The target was thymidylate synthase from Cyanophyceae.

Target sequence: MPTITALPRLYKPLIKPNQVICGTGQTAVVTGWTVRHTVAKHLQSHEYAAIGQLYSPTRGISALLRNLLANPQVRFLVLINATKEDRNAGAITCLQDFFEKGFEPGKTDTGRPCWLIRSEAPGYIDHEIAPEALQHLRQSLQIQLTPSISEAMAAVRHFAERDPL

Starting nanobody, numbered sequentially along the chain: QVQLQESGGGLVQAGSSLRLACAATGSTVSINVMGWYRQAPGKQRGMVAIIFDDGDTYYADSVKGRFTISRDNAKNTVYLQMNSLKPEDTATYYCHAGRTGRGRYSRDAPEYWGQGTQVTVSS

Structure prediction before any mutation:
């Protein structure tokens, strides 16, 4: 358990802050279509850093990554791919592929430069994010995919027992 | 089939300039991007600069403002002008040519690499 004198490190989302439930822990939870408040109501705010939803691999990943870069206390990323809608949208799978398979220079479907995620589904990262920063995230976060909310909550609680860095 | 022939590497002092060239020969119609990657010992190969066939360019943050990539389409040759070289730029530089996807990654896209040219920047 943290001591009463420990410095809290509240997650500070720079992008779309009203769409992220923030805590003081070390695990970010990324849901697809599963409502973030459903996940949050079963956890204590010190057990997680953030809970947010990712609907689109072409429009949402850059904001998530910029927020992670702004919150270096995050050590773990728990992904929830719990519904048919999650799997059909492909956003969680594409985010997992970013971490596991990486990215390359490319262009969006409209011809704009981007980092193209090495995924079967289209996935775009803003080219303004430095590739060194992207590689840092891929090297510094431990990722766990979970197929259910209950498995996600178990993973979050497990990671909450890890000593802070 | 595409062959890449690199030139222009060497040993220079910090603050100096070098110009790398990479000439592509063969069946180049399938290529829409060329560029330079570098690898220092114990490091992963990283992107330095790329240029698309429409002239769009992209640079690693560590080289922005110091390096310039350009392309001579008539000769299928790309150049990397490297100014204000630092010891941290020391690496083997590899020419790369390929076809990058528009809208979607393609695992089967052709990709070609040169054999590498050494750039060493002494302090």
């Amino acid at each position: 358990m943290p001591t009463i004198t420990a410095l809290p490190r509240l997650y500070k989302p720079l992008i779309k802050p009203n769409q992220v439930i923030c805590g003081t822990g070390q695990t970010a939870v990324v849901t697809g279509w599963t409502v973030r408040h459903t996940v949050a109501k079963h956890l204590q705010s010190h057990e997680y850093a953030a809970i947010g939803q990712l609907y689109s691999p072409t429009r949402g990943i850059s904001a998530l990554l910029r927020n992670l870069l702004a919150n270096p206390q995050v050590r773990f990323l728990v992904l929830i791919n719990a519904t048919k809608e999650d799997r059909n949208a492909g956003a969680i799978t594409c985010l997992q592929d970013f971490f596991e398979k990486g990215f390359e220079p490319g262009k969006t479907d409209t011809g704009r430069p981007c980092w193209l995620i090495r995924s079967e589904a289209p996935g775009y990262i803003d080219h303004e994010i430095a590739p060194e920063a992207l590689q840092h995230l891929r090297q510094s976060l431990q990722i766990q995919l979970t197929p259910s909310i209950s498995e996600a909550m178990a993973a979050v609680r497990h990671f909450a027992e890890r000593d802070p860095l | 089939q595409v062959q890449l022939q690199e030139s222009g590497g060497g040993l220079v002092q910090a603050g100096s300039s070098l110009r790398l060239a990479c000439a592509a020969t063969g069946s180049t119609v399938s290529i829409n991007v060329m560029g330079w990657y570098r690898q220092a010992p114990g490091k992963q190969r990283g992107m330095v600069a790329i240029i698309f066939d429409d002239g769009d360019t992209y640079y690693a943050d560590s080289v922005k403002g110091r390096f310039t990539i350009s392309r001579d389409n008539a000769k299928n040759t790309v150049y990397l002008q490297m100014n204000s070289l630092k010891p941290e730029d020391t690496a083997t530089y590899y020419c790369h040519a390929g076809r990058t996807g528009r809208g979607r990654y393609s695992r089967d896209a052709p990709e070609y690499w040169g054999q590498g040219t050494q750039v060493t920047v002494s302090s």

All structures and binding outcomes here were predicted by a computer model, and none was measured experimentally.

## Round 1: p.Tyr105Asn

The edit p.Tyr105Asn, in the binder's CDR3, was predicted to impair binding. Tyr105 had rested against the target's Glu104, Leu116 and Arg118. The asparagine variant could not be placed reliably, so its contacts were unknown, though a small amide would probably cover less of this patch than a ring. The starting design remained the baseline.

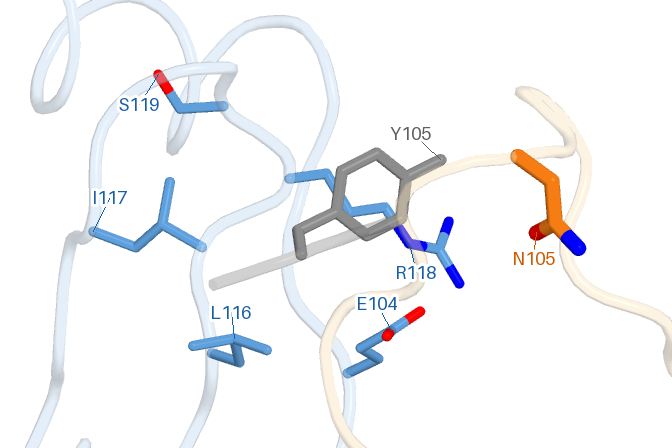
Close-up of p.Tyr105Asn laid onto the earlier design's pose, with the old side chain gray, the new one orange and the target's Glu104, Leu116 and Arg118 blue. In every panel, a dashed line is a polar contact in that particular model; the discussion ignores those that don't recur across predictions.

## Round 2: p.Tyr105Phe

At the same position, p.Tyr105Phe was predicted to be harmless, though no gain, and was not kept. Phenylalanine retains the ring and lacks only the hydroxyl, which suggested that the ring mattered more. The variant's pose was too uncertain to confirm this from contacts.

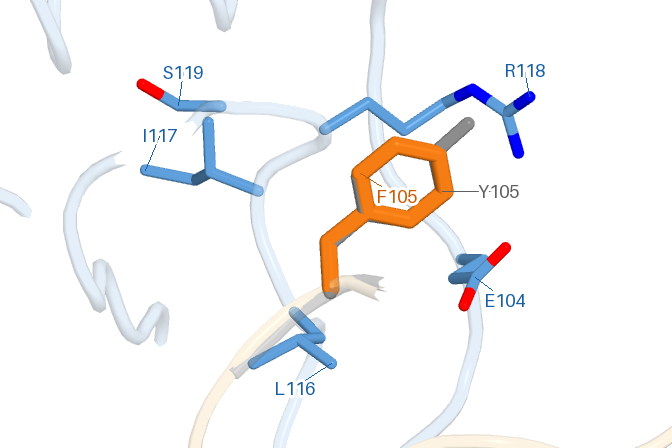
The edit p.Tyr105Phe near the target's Glu104, Leu116 and Arg118.

## Round 3: p.Gly103Lys

The CDR3 edit p.Gly103Lys was predicted to be harmful and was discarded. The glycine's backbone had formed hydrogen bonds with the target's Lys107 backbone and with its Tyr124. No dependable pose emerged for the variant. A positive charge near the target's Lys107 may have been unwelcome, but that remained conjecture.

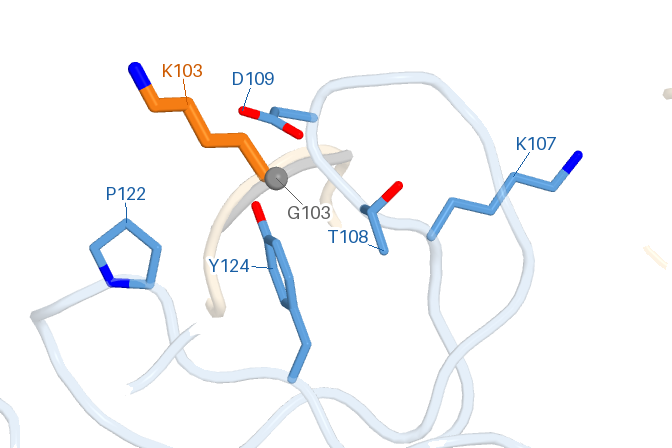
The edit p.Gly103Lys with the target's Lys107, Asp109, Pro122 and Tyr124.

## Round 4: p.Ile50Val

In CDR2, p.Ile50Val was predicted to improve binding greatly, and it became the baseline. Both side chains touched the target's Pro105, a nonpolar partner suited to either. Elsewhere, the binder's framework gained hydrogen bonds to the target's Glu132, from the Asp61 backbone and from Ser62. Removing one carbon may have let the binder settle into a better position, since the local contact alone did not explain the gain.

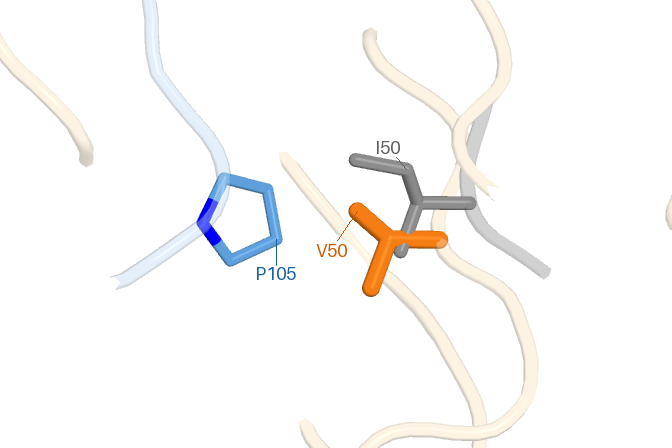
The edit p.Ile50Val beside the target's Pro105.

## Round 5: p.Tyr58Ile

The CDR2 edit p.Tyr58Ile was predicted to be helpful and joined Val50 in the baseline. Tyr58 had lain against the target's Pro105, Pro113, Trp115 and His127 and had hydrogen-bonded to the backbone of its Gly106. Isoleucine kept the packing without that bond, and the binder's Asp61 also lost its backbone bond to the target's Glu132. A compact aliphatic side chain apparently fitted among these rings well enough to outweigh the losses.

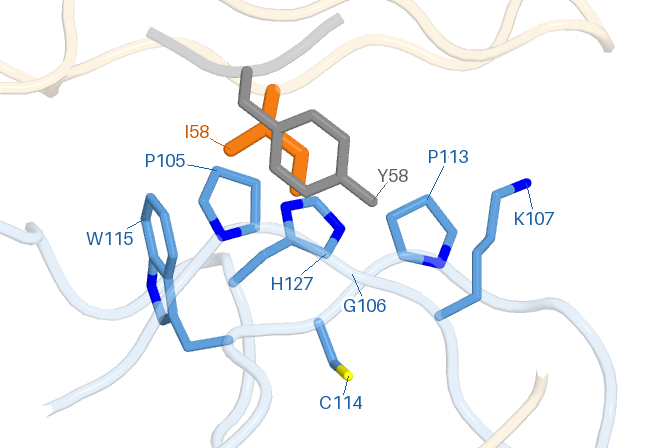
The edit p.Tyr58Ile among the target's Pro105, Gly106, Pro113, Trp115 and His127.

## Round 6: p.Tyr105Asn

Tried on the updated baseline, p.Tyr105Asn was again predicted to impair binding and was dropped. Asparagine formed hydrogen bonds with the target's Glu104 and Ser119 backbone, but gave up the tyrosine's packing against Glu104, Leu116 and Arg118. Such bonds compete with water and seemed a poor exchange for the ring's broad contact.

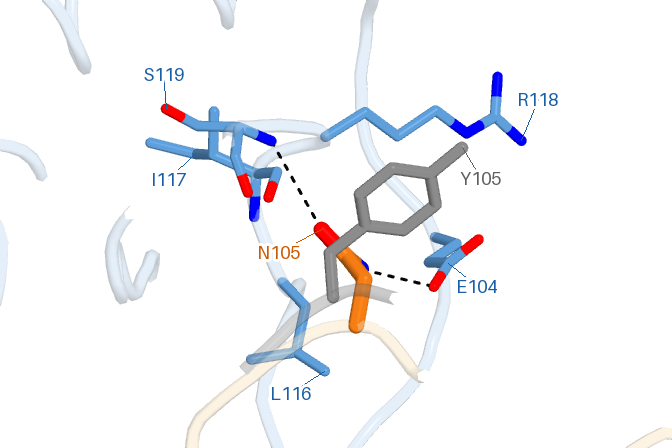
The edit p.Tyr105Asn with the target's Glu104, Leu116, Arg118 and Ser119.

## Round 7: p.Tyr105Arg

The edit p.Tyr105Arg was predicted to be harmful, so tyrosine stayed. Arginine made a salt bridge with the target's Glu104 and lay along its Arg118, which brought positive charges together, and the contact with its Leu116 disappeared. The binder's Gly103 gained a backbone bond to the target's Thr108. Repulsion and lost hydrophobic contact probably outweighed these additions.

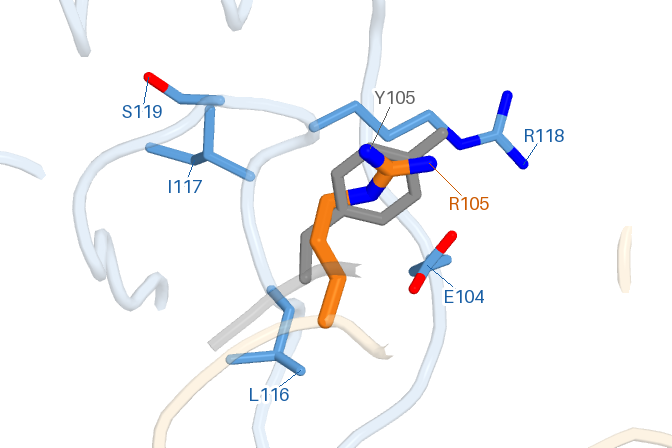
The edit p.Tyr105Arg near the target's Glu104, Leu116 and Arg118.

## Round 8: p.Phe52Arg

In CDR2, p.Phe52Arg was predicted to impair binding severely and was rejected. Phe52 had covered the target's Pro105, Gly106 and Lys107, a stretch where a flat ring can lie against backbone and side-chain carbons. The model could not settle on a pose for the variant. Arginine plausibly spoiled this fit while adding a positive charge near the target's lysine.

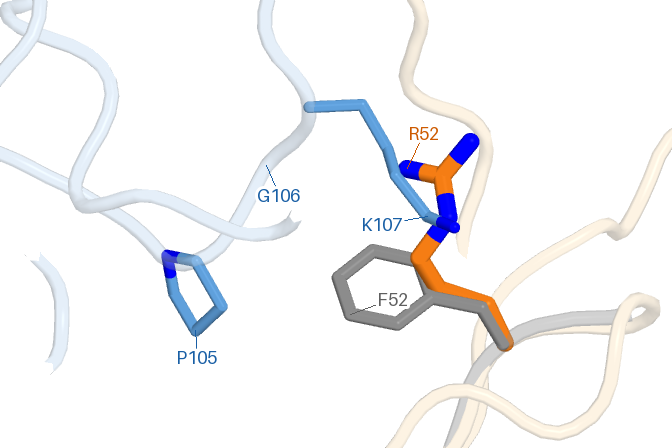
The edit p.Phe52Arg, laid onto the earlier design's pose, with the target's Pro105, Gly106 and Lys107.

## Round 9: p.Gly103Val

With p.Gly103Val, predicted binding was essentially unchanged, and the baseline stood. Valine kept the backbone bond to the target's Lys107, exchanged the bond to Tyr124 for one to the Gly123 backbone, and leaned against Asp109, Pro122 and Tyr124.

The binder's Thr100 and Gly101 also gained bonds to the target's backbone. However, its Ile58 and Arg102 lost some packing, and its Asp61 came near the like-charged Glu132 of the target. Gains and losses appeared to cancel.

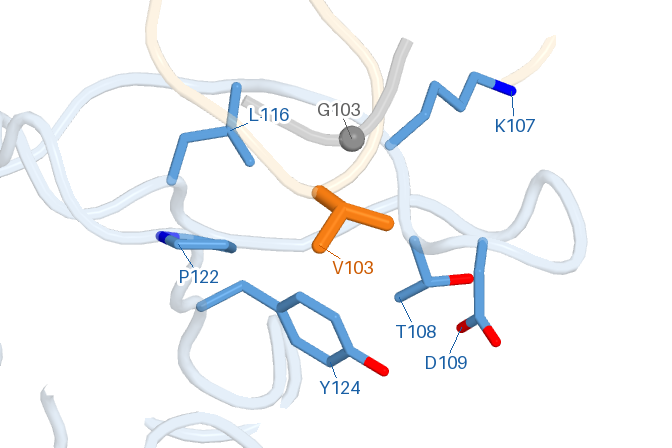
The edit p.Gly103Val with the target's Lys107, Asp109, Pro122 and Tyr124.

## Round 10: p.Ile58Trp

The edit p.Ile58Trp was predicted to be very harmful and was not adopted. Tryptophan touched the same target residues as isoleucine and also reached Cys114. The binder's Glu111 gained a salt bridge with the target's Arg118, while its Asp56 lost contact with the target's Pro113. These changes did not account for so large a decline, but the bulky indole may have crowded the site.

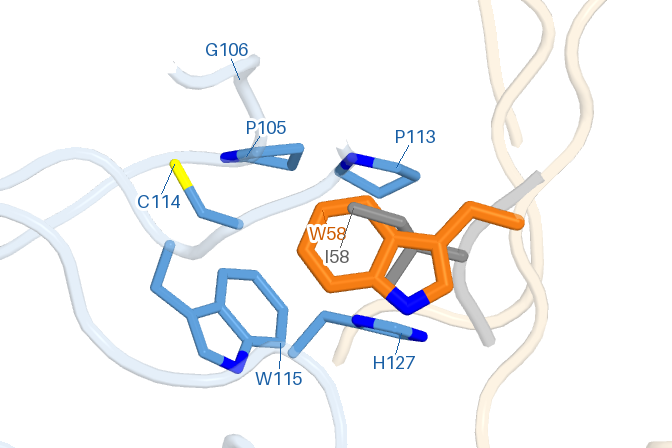
The edit p.Ile58Trp among the target's Pro105, Pro113, Cys114, Trp115 and His127.

## Round 11: p.Gly103Ser

The edit p.Gly103Ser was predicted to impair binding, so glycine was retained. Serine preserved the backbone bonds to the target's Lys107 and Tyr124 and added contact with its Asp109. The binder's Arg107 gained a salt bridge with the target's Glu120, while its Arg102 left the target's Gly111. The contacts offered no clear explanation. Serine may have cost glycine's flexibility without supplying valine's nonpolar packing.

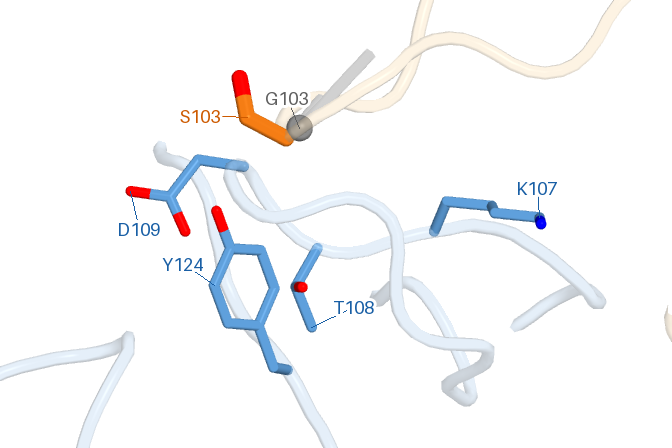
The edit p.Gly103Ser near the target's Lys107, Asp109 and Tyr124.

## Round 12: p.Ile58Leu

The edit p.Ile58Leu was predicted to improve binding and was carried forward with Val50. Like isoleucine, leucine sat against the target's Pro105, Pro113, Trp115 and His127. The backbones of the binder's Asp61 and Ser62 gained bonds to the target's Glu132, although its Arg102 lost contact with the target's Gly111. Leucine is the same size but branches farther from the backbone, which may have seated the neighboring framework better.

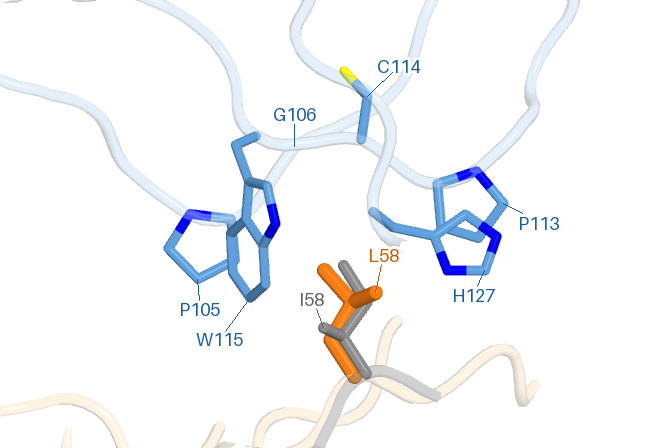
The edit p.Ile58Leu among the target's Pro105, Pro113, Trp115 and His127.

## Round 13: p.Leu58Ala

Shortening this side chain with p.Leu58Ala was predicted to impair binding sharply, and leucine stayed. Alanine reached only the target's His127, losing Pro105, Pro113 and Trp115. A methyl group probably left the site underfilled. Together with the aromatic variants, this pointed to a preference for medium size.

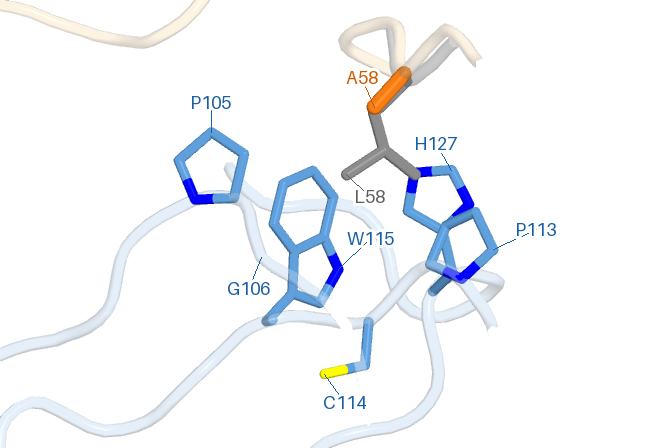
The edit p.Leu58Ala with the target's Pro105, Pro113, Trp115 and His127.

## Round 14: p.Tyr105Asn

On the baseline carrying Leu58, p.Tyr105Asn was once more predicted to be harmful and was set aside. Where tyrosine had made solid contact, asparagine merely grazed the target's Glu104 and the stretch from Leu116 to Ser119. The binder's Arg102 regained contact with the target's Gly111, but that apparently could not make up for the missing ring.

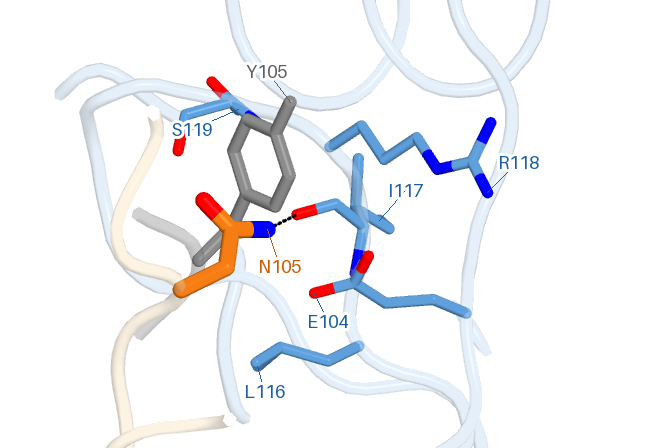
The edit p.Tyr105Asn near the target's Glu104, Leu116, Ile117, Arg118 and Ser119.

## Round 15: p.Tyr105Asp

The edit p.Tyr105Asp was predicted to be highly harmful and was rejected. Aspartate held no consistent contact with the target. The binder's Gly103 lost its bond to the target's Tyr124, although its Thr100 gained one to the target's Pro105 backbone. Aspartate lacks the ring, as asparagine does, and repulsion from the target's Glu104 may have deepened the loss.

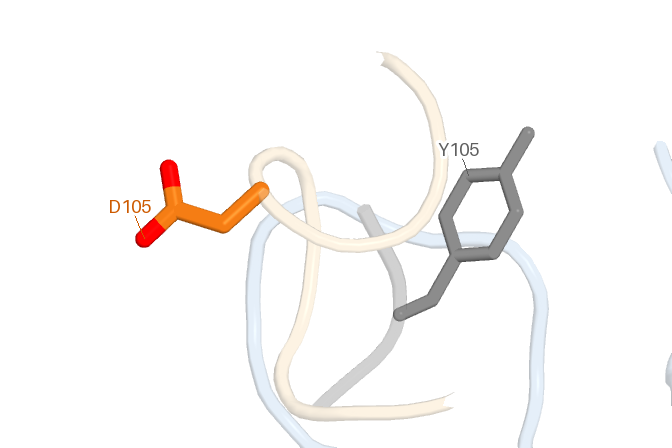
The edit p.Tyr105Asp, with the old binder laid onto the new pose and no target residue close enough to be drawn.

## Round 16: p.Gly103Leu

The edit p.Gly103Leu was predicted to be neutral and was not kept. In this baseline, glycine's only contact was its backbone bond to the target's Tyr124. Leucine instead formed backbone bonds with the target's Lys107 and Gly123 and nestled against Asp109, Pro122 and Tyr124. The binder's Met47 and Thr100 gained contacts with the target's Pro105, but its Tyr105 slipped off the target's Leu116. As with valine, new contacts seemed to come at the expense of existing ones.

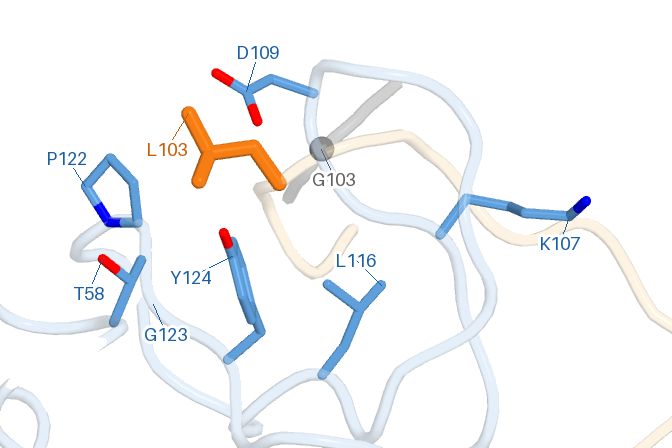
The edit p.Gly103Leu with the target's Lys107, Asp109, Leu116, Pro122, Gly123 and Tyr124.

## The final design and what the predictions favored

The best design carried p.Ile50Val and p.Tyr58Leu. It was predicted to bind far better than the starting nanobody, and its interface was modelled with confidence.

Final sequence: QVQLQESGGGLVQAGSSLRLACAATGSTVSINVMGWYRQAPGKQRGMVAVIFDDGDTLYADSVKGRFTISRDNAKNTVYLQMNSLKPEDTATYYCHAGRTGRGRYSRDAPEYWGQGTQVTVSS

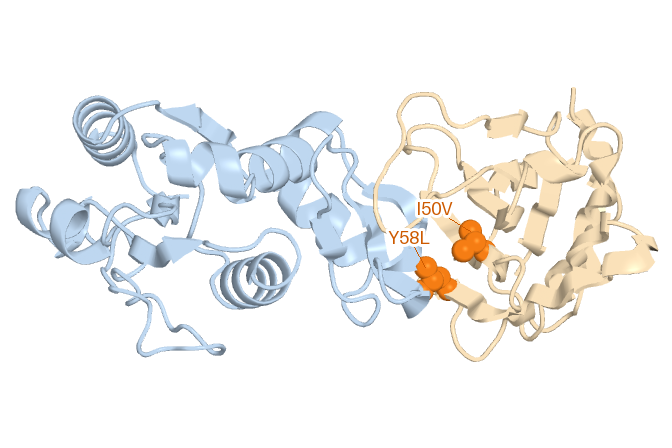
The whole final complex, with the target pale blue, the binder pale orange and the side chains that differ from the start as orange spheres.

The predictions favored a close nonpolar fit between CDR2 and the target's surface around Pro105, Pro113 and Trp115. Valine was preferred to isoleucine at binder position 50, and position 58 did best with a medium aliphatic side chain, leucine above all. The binder's Phe52 covered the target's Pro105 to Lys107. In CDR3, position 105 called for an aromatic ring against the target's Glu104, Leu116 and Arg118. Position 103 tolerated valine or leucine, but neither surpassed glycine.

Other contacts supported this core, although no edit tested them directly. The binder's Asp54 and Asp56 formed salt bridges with the target's Lys107, and its Asp61 and Ser62 hydrogen-bonded to the target's Glu132. Its Arg104 and Arg107 engaged the target's Glu120, and its Met47 touched the target's Trp115.

In the binder, the predictions argued against arginine at 52, very small or very bulky residues at 58, lysine or serine at 103, and trading the ring at 105 for a polar or charged group. An added hydrogen bond or salt bridge was no guarantee of better predicted binding, especially when it cost well-fitted packing.